# A nanobody against an Enterococcus SMI1/KNR4 family protein

Target, an SMI1/KNR4 family protein from Enterococcus: MRNGMLELTDRVGLDYYFVSLSTEKDSLVIRSLNNYCKPIDKAVKLAEIEELTFGAEGELDFICFDYEEEHYHFIDYGNHLMPFLSDILRPLSVSY

Starting nanobody, numbered sequentially: QVQLVESGGGLVQAGGSLRLSCAASGFTISNSSIRWYRQAPGKEREWVAAIPSIGGRTYYADSVKGRFTISRDNAKNTVYLQMNSLKPEDTAVYYCNVFQVVNPYGPAEYWGQGTQVTVSA

Predicted complex (target, then binder):
Amino acid sequence: MRNGMLELTDRVGLDYYFVSLSTEKDSLVIRSLNNYCKPIDKAVKLAEIEELTFGAEGELDFICFDYEEEHYHFIDYGNHLMPFLSDILRPLSVSY
Amino acid sequence: QVQLVESGGGLVQAGGSLRLSCAASGFTISNSSIRWYRQAPGKEREWVAAIPSIGGRTYYADSVKGRFTISRDNAKNTVYLQMNSLKPEDTAVYYCNVFQVVNPYGPAEYWGQGTQVTVSA
């Protein structure tokens, strides 16, 4: 389980969430970090992730993908979120 | 000193176009998310368009899709909103917003003072 920041774009806008990440079965589970943070509770089925991208440039490492018409951008906020996500998601990005 | 200054608002007839600019000083907009909001009198501020901190995609509220285009020029440290096919319901004060994600002191959010757009029938 790792903590991080999620930049999420949905039908009502682009906003930021401080999140706790974990895995359950075939899903990435995203929950608000604590009761004082903006609430979020998502279960992203790994098999349904689209447009998965990994990047590192300058001071910013990122992982982003699309899921159910929402745009997920995970941002390394100095809490080592990227190794956790890479272990879960990088097998999905293998292409031929 | 950190500042966002919007410009380019004004009075325009329905069907017309305006281009809003938002110039940043005191910080750089690279690695930042860019958002435009608007607020009509007596209404809550609503999101209009966004560029995430990473990637080149642009996102729009349903009410403006196909008519508005958000962009940025990192070399000029400036954000734009091209507004075409304007309607009276687009009348509002338009605010740019920059969320700087990578910062030694934590993320930082900046707002401009707003620029008035008035669309007459």

All structures and outcomes here were computed, and none was confirmed by experiment.

## The CDR3 loop

The first candidate was F99L+P107V. Binder F99 lay against target Y16, and P107 against target M5 and Y77. The pair came out far ahead in the prediction and became the template, the design on which further mutations were made. L99 kept its partner, and V107 joined it on Y16. Elsewhere, binder S33 gained a hydrogen bond to target E7, and framework W47 reached target T9 and R11. Two aliphatic side chains may have fitted the tyrosine ring better, although neither could be credited alone.

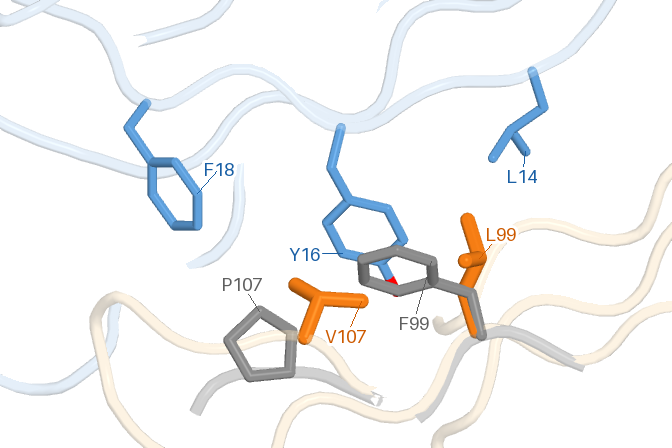
F99L+P107V near target L14, Y16 and F18, with the old binder overlaid on the new pose, old side chains gray, new ones orange and target residues blue. The close-ups each come from a single predicted structure, whose polar contacts are dashed; only those that persist from model to model count as bonds in the text.

In G106P+V107N, the glycine had grazed target F18 and the valine had rested on target Y16. This candidate ranked far lower than the template and could not be placed reliably. Proline may have constrained the loop, or asparagine may have suited the aromatic surface poorly.

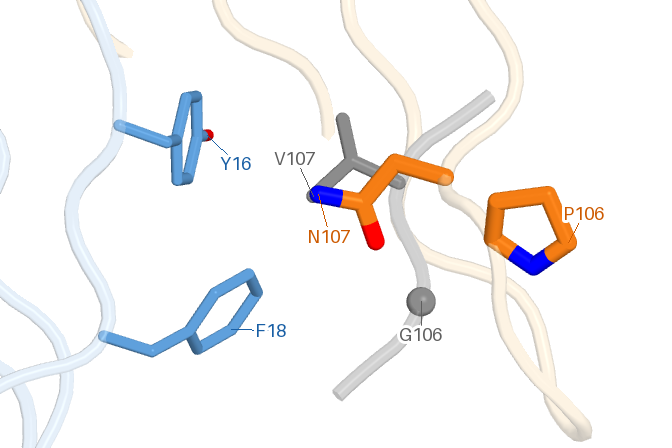
G106P+V107N overlaid on the template's pose, near target Y16 and F18.

## CDR2 and the target's strands

I54N+G56R replaced an isoleucine nestled among target E57, L60, F62 and I75, and a glycine at the edge of E57. It fell far behind in the prediction. No dependable pose emerged, possibly because a polar amide could not replace isoleucine on this largely hydrophobic patch.

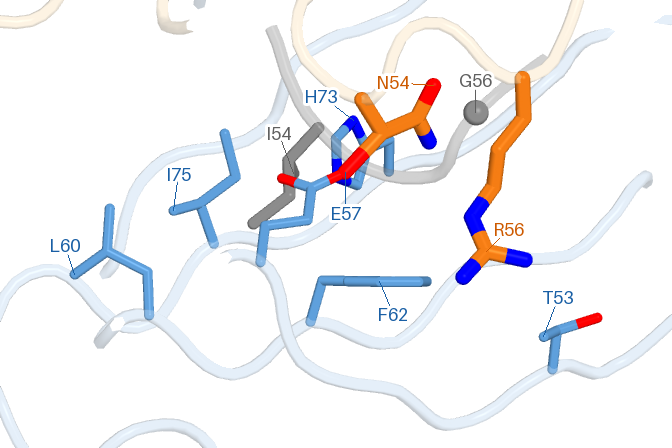
I54N+G56R with target E57, L60, F62 and I75.

Binder P52, which touched target L14 and H73, was mutated alone in P52E. The candidate ranked higher and became the template. E52 lay against target E7 and H73, and binder S53 gained a hydrogen bond to target Y16, while binder I54 lost its backbone bond to H73. Neighboring glutamates should repel, so the contacts did not readily explain the gain. Removing proline may have let the loop settle differently.

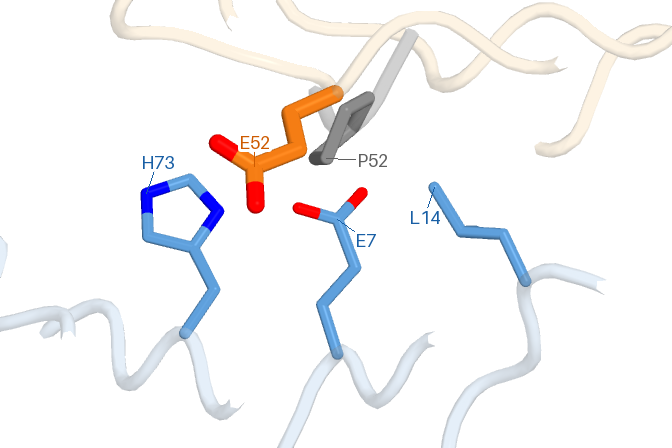
P52E beside target E7, L14 and H73.

I54S+G55L changed the isoleucine on the hydrophobic patch and a glycine whose backbone was hydrogen-bonded to target E57. The prediction put it far behind, with no trustworthy placement. Serine probably left the patch poorly covered, though leucine could also have disturbed the loop.

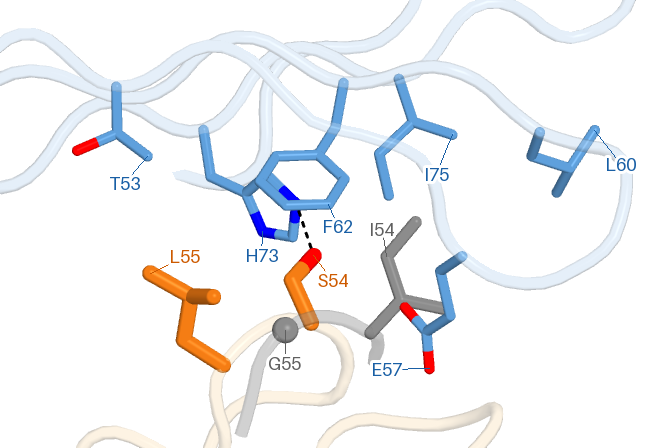
I54S+G55L with target E57, L60, F62 and I75.

Next came S53V+I54R. Binder S53 had formed hydrogen bonds with target E7 and Y16, while I54 occupied the same patch. This pair ranked lower. V53 kept only the backbone bond to E7, R54 retained only target L60, and binder G55 lost its bond to target E57. Both the missing hydroxyl and the reduced nonpolar contact plausibly contributed.

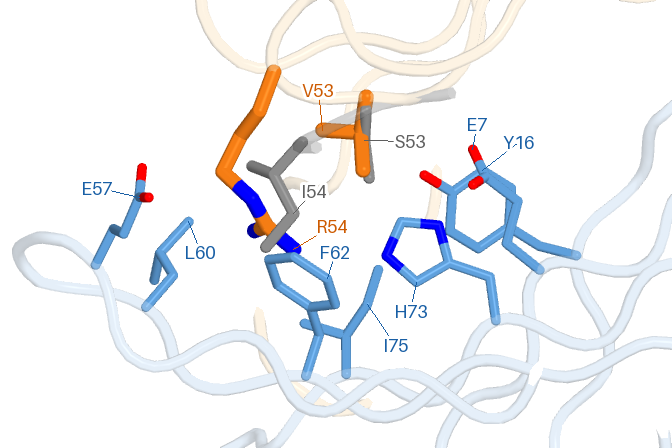
S53V+I54R among target E7, Y16, E57, L60, F62 and I75.

## CDR1 and the rim of the interface

S33T+Y105T involved two loops. Binder S33 was hydrogen-bonded to target E7 and Y16 and touched L14, while binder Y105 met target N3, F18 and L33. The candidate came out far behind in the prediction, and its pose was uncertain. Threonine's extra methyl group may have crowded position 33, but the loss of the tyrosine was not tested separately.

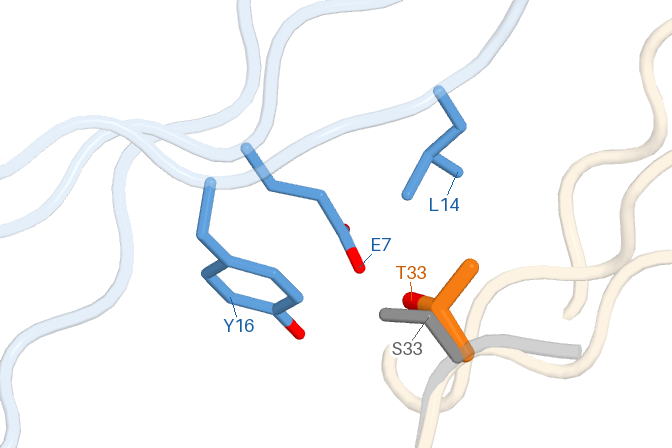
S33T overlaid on the template's pose, near target E7, L14 and Y16.

Before Y59F+G106E, binder Y59 leaned on target T9 and H71, and G106 skimmed target M5 and F18. Together the mutations ranked higher, and both entered the template. F59 kept the same partners, suggesting that the hydroxyl was dispensable. E106 only brushed F18, and binder Y105 lost contact with target N3. These contacts left the gain unexplained.

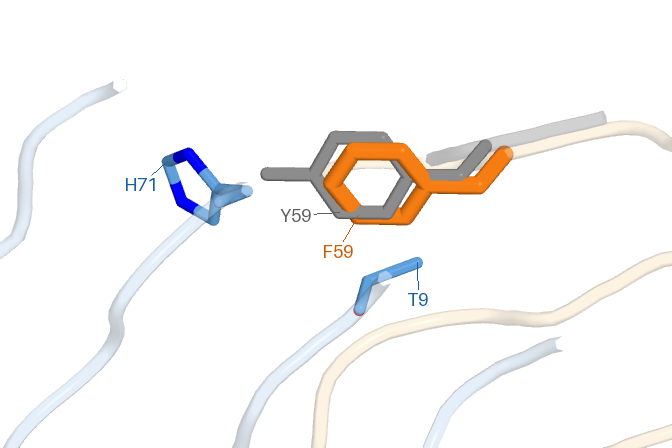
Y59F beside target T9 and H71.

N103R+Y105L altered two peripheral residues, both in faint contact with target M5 and the tyrosine also with target F18. The ranking was essentially unchanged, so the template stayed. R103 remained marginal and L105 settled against F18, while binder V107 lost M5. The gain and loss may have cancelled.

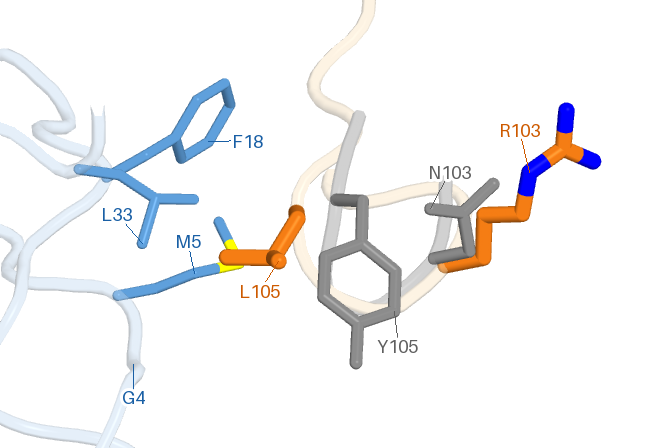
N103R+Y105L near target G4, M5, F18 and L33.

## The nonpolar contacts of CDR2 and CDR3

I54V+V107F shortened the isoleucine on the hydrophobic patch and enlarged a valine touching target M5, Y16 and F18. It came out behind in the prediction. V54 no longer reached target L60, F107 lost M5, and binder S53 lost its bond to Y16. Since both positions stayed hydrophobic, shape seemed to matter as well.

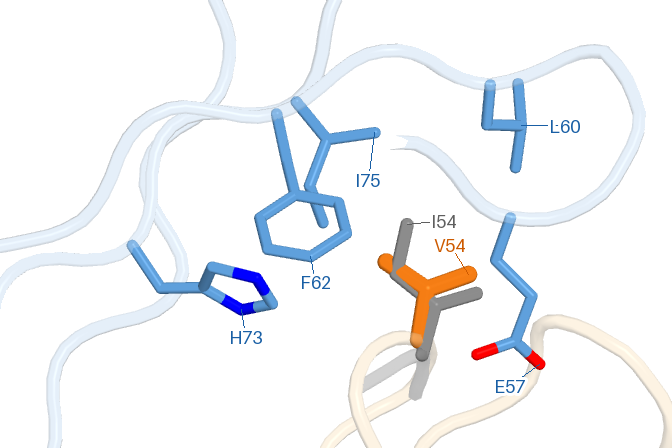
I54V with target E57, L60, F62, H73 and I75.

In G55N+P104D, the glycine had supplied the backbone bond to target E57, and the proline had rested on target Y77. The candidate finished about level with the template and was not adopted. N55 exchanged that bond for contact with target F62, while D104 made only glancing contacts. Neither original interaction appeared essential, unless the new contact compensated.

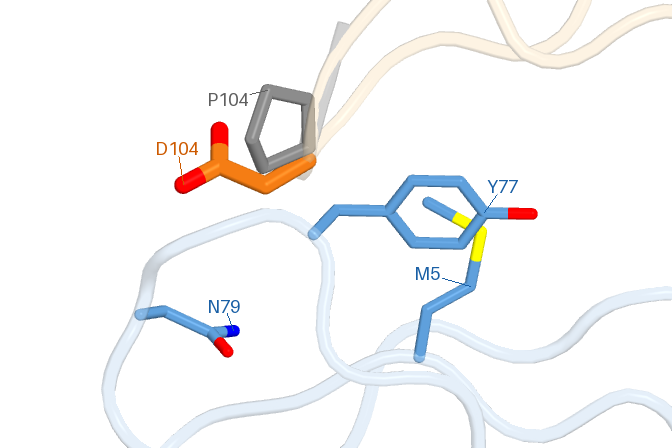
P104D near target M5, Y77 and N79.

G55L+V101N changed the same glycine and a valine lying among target M5, Y16 and Y77. A lower ranking followed. L55 met target F62 and H73, but binder I54 lost F62, N101 lost Y16, and binder E52 lost a hydrogen bond that it had by then formed with target H71. Leucine may have competed with its neighbor, and asparagine may have been too polar for its site.

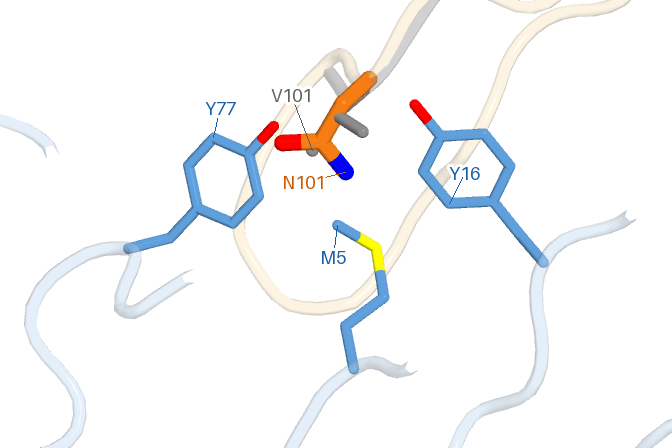
V101N among target M5, Y16 and Y77.

## Around target E7, Y16 and F18

S53R replaced only the serine bonded to target E7 and Y16. It ranked far lower. Although arginine might have paired with E7, it merely skirted that residue and its neighbors, and the serine's hydrogen bonds disappeared. The site probably had room only for a small side chain.

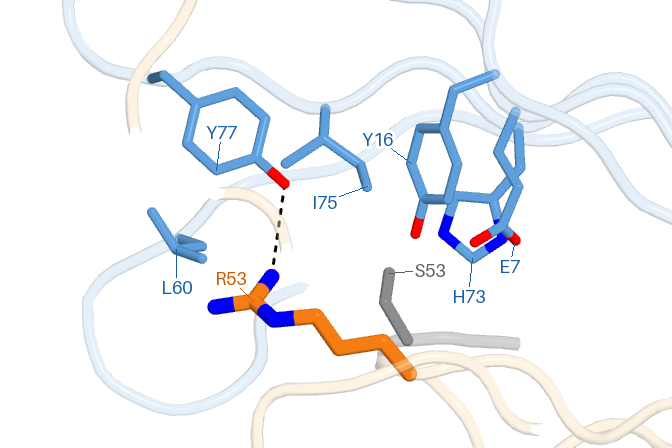
S53R near target E7, Y16, L60 and Y77.

Binder E106 had scarcely reached target F18 before the mutation E106Y. The prediction showed no appreciable change, and glutamate was retained. Tyrosine made equally little contact, consistent with a side chain facing mostly solvent.

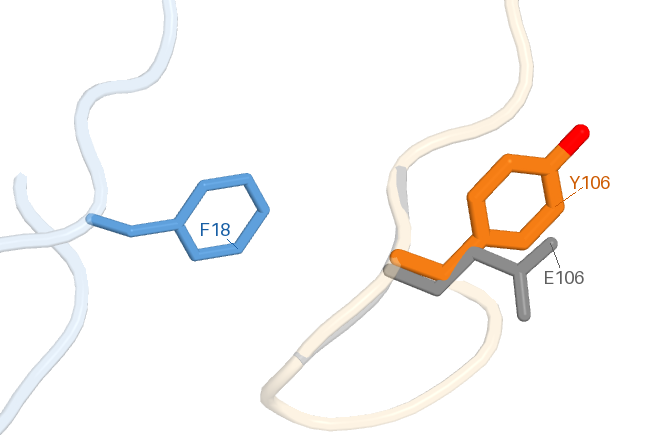
E106Y beside target F18.

S33A+V101P removed the hydroxyl bonded to target E7 and Y16 and replaced the valine on target M5, Y16 and Y77. This candidate roughly tied with the template, which was kept. A33 touched only target L14, and P101 held Y16 and Y77. Set beside the threonine candidate, this suggested that small size mattered more than hydrogen bonding at position 33, although both results involved a second mutation.

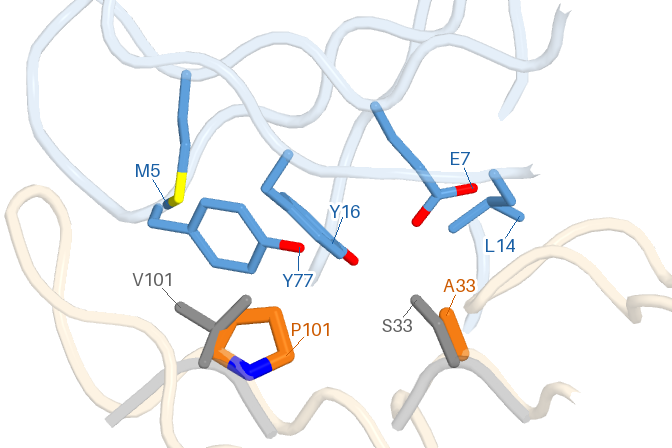
S33A+V101P with target M5, E7, L14, Y16 and Y77.

Before E52R+Y105R, binder E52 touched target E7 and H73 and bonded to H71, while binder Y105 grazed target M5 and F18. The pair came out behind in the prediction. R52 kept only H73, R105 stayed peripheral, and binder V107 lost F18. Reversing the charge produced no salt bridge with E7, perhaps because arginine fitted the site poorly.

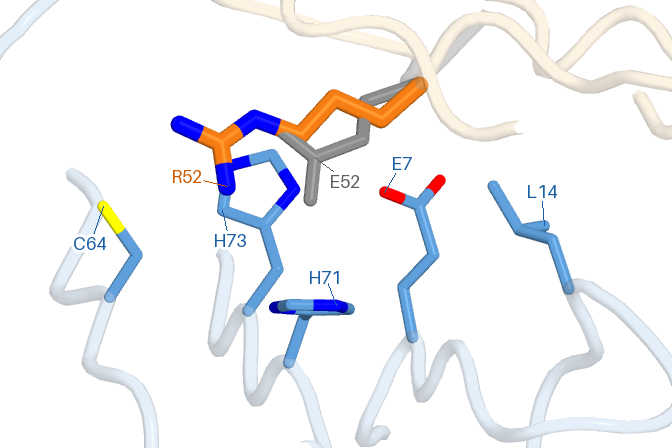
E52R near target E7, L14, H71 and H73.

E52V replaced that glutamate alone, with its contacts to target E7, H71 and H73. It ranked far lower. Valine made only faint contact with target E7, T9 and L14, and binder S53 lost its bond to target Y16. Removing proline therefore seemed insufficient to explain the earlier gain, and glutamate's reach toward the histidines probably mattered.

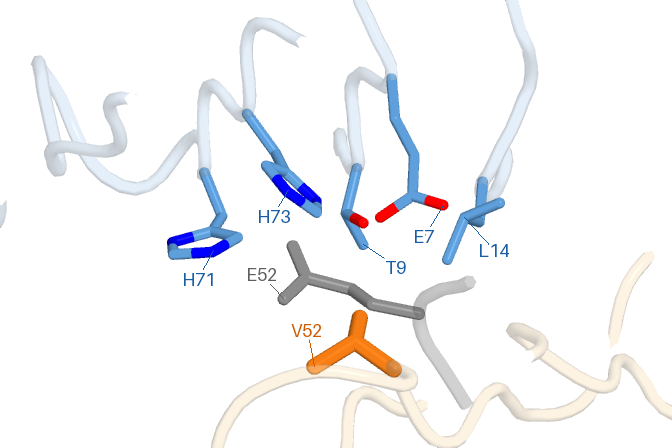
E52V near target E7, T9, L14, H71 and H73.

## The whole interface

The best design carried P52E+Y59F+F99L+G106E+P107V. It ranked far higher than the starting nanobody, and its interface was predicted with confidence.

Final sequence: QVQLVESGGGLVQAGGSLRLSCAASGFTISNSSIRWYRQAPGKEREWVAAIESIGGRTFYADSVKGRFTISRDNAKNTVYLQMNSLKPEDTAVYYCNVLQVVNPYEVAEYWGQGTQVTVSA

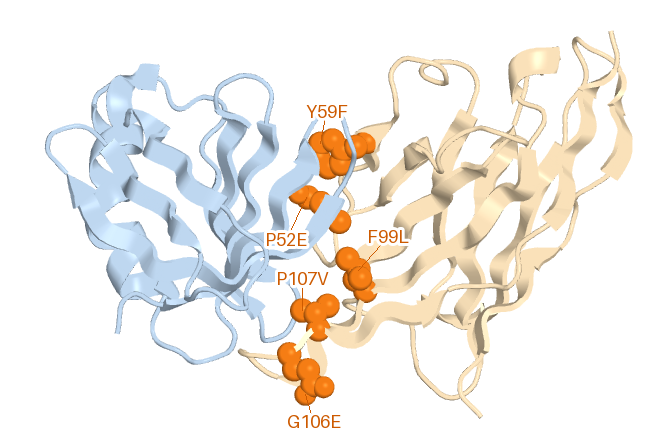
The final complex, with the target pale blue, the binder pale orange and mutated side chains as orange spheres.

The predictions favored a closely fitted CDR2: glutamate at 52 reaching target H71 and H73, serine at 53 bonding to target E7 and Y16, and isoleucine at 54 covering target L60, F62 and I75. They also favored aliphatic side chains at binder 99, 101 and 107 around target Y16, and apparently a small residue at binder 33. An aromatic ring without a hydroxyl sufficed at binder 59. Binder R35 and R57 formed salt bridges with target D15 and D66, respectively, and binder W47 covered the target's R11–G13 loop, but these three were never varied.

Binder positions 103 to 106 accepted several substitutions, although pairs containing T105 or P106 ranked far lower. The predictions disfavored arginine at 53, valine at 52, and every candidate that replaced I54 or put asparagine at 101 or 107. Near the target's acidic E7, they appeared to reward size and hydrogen-bond geometry more than opposite charge.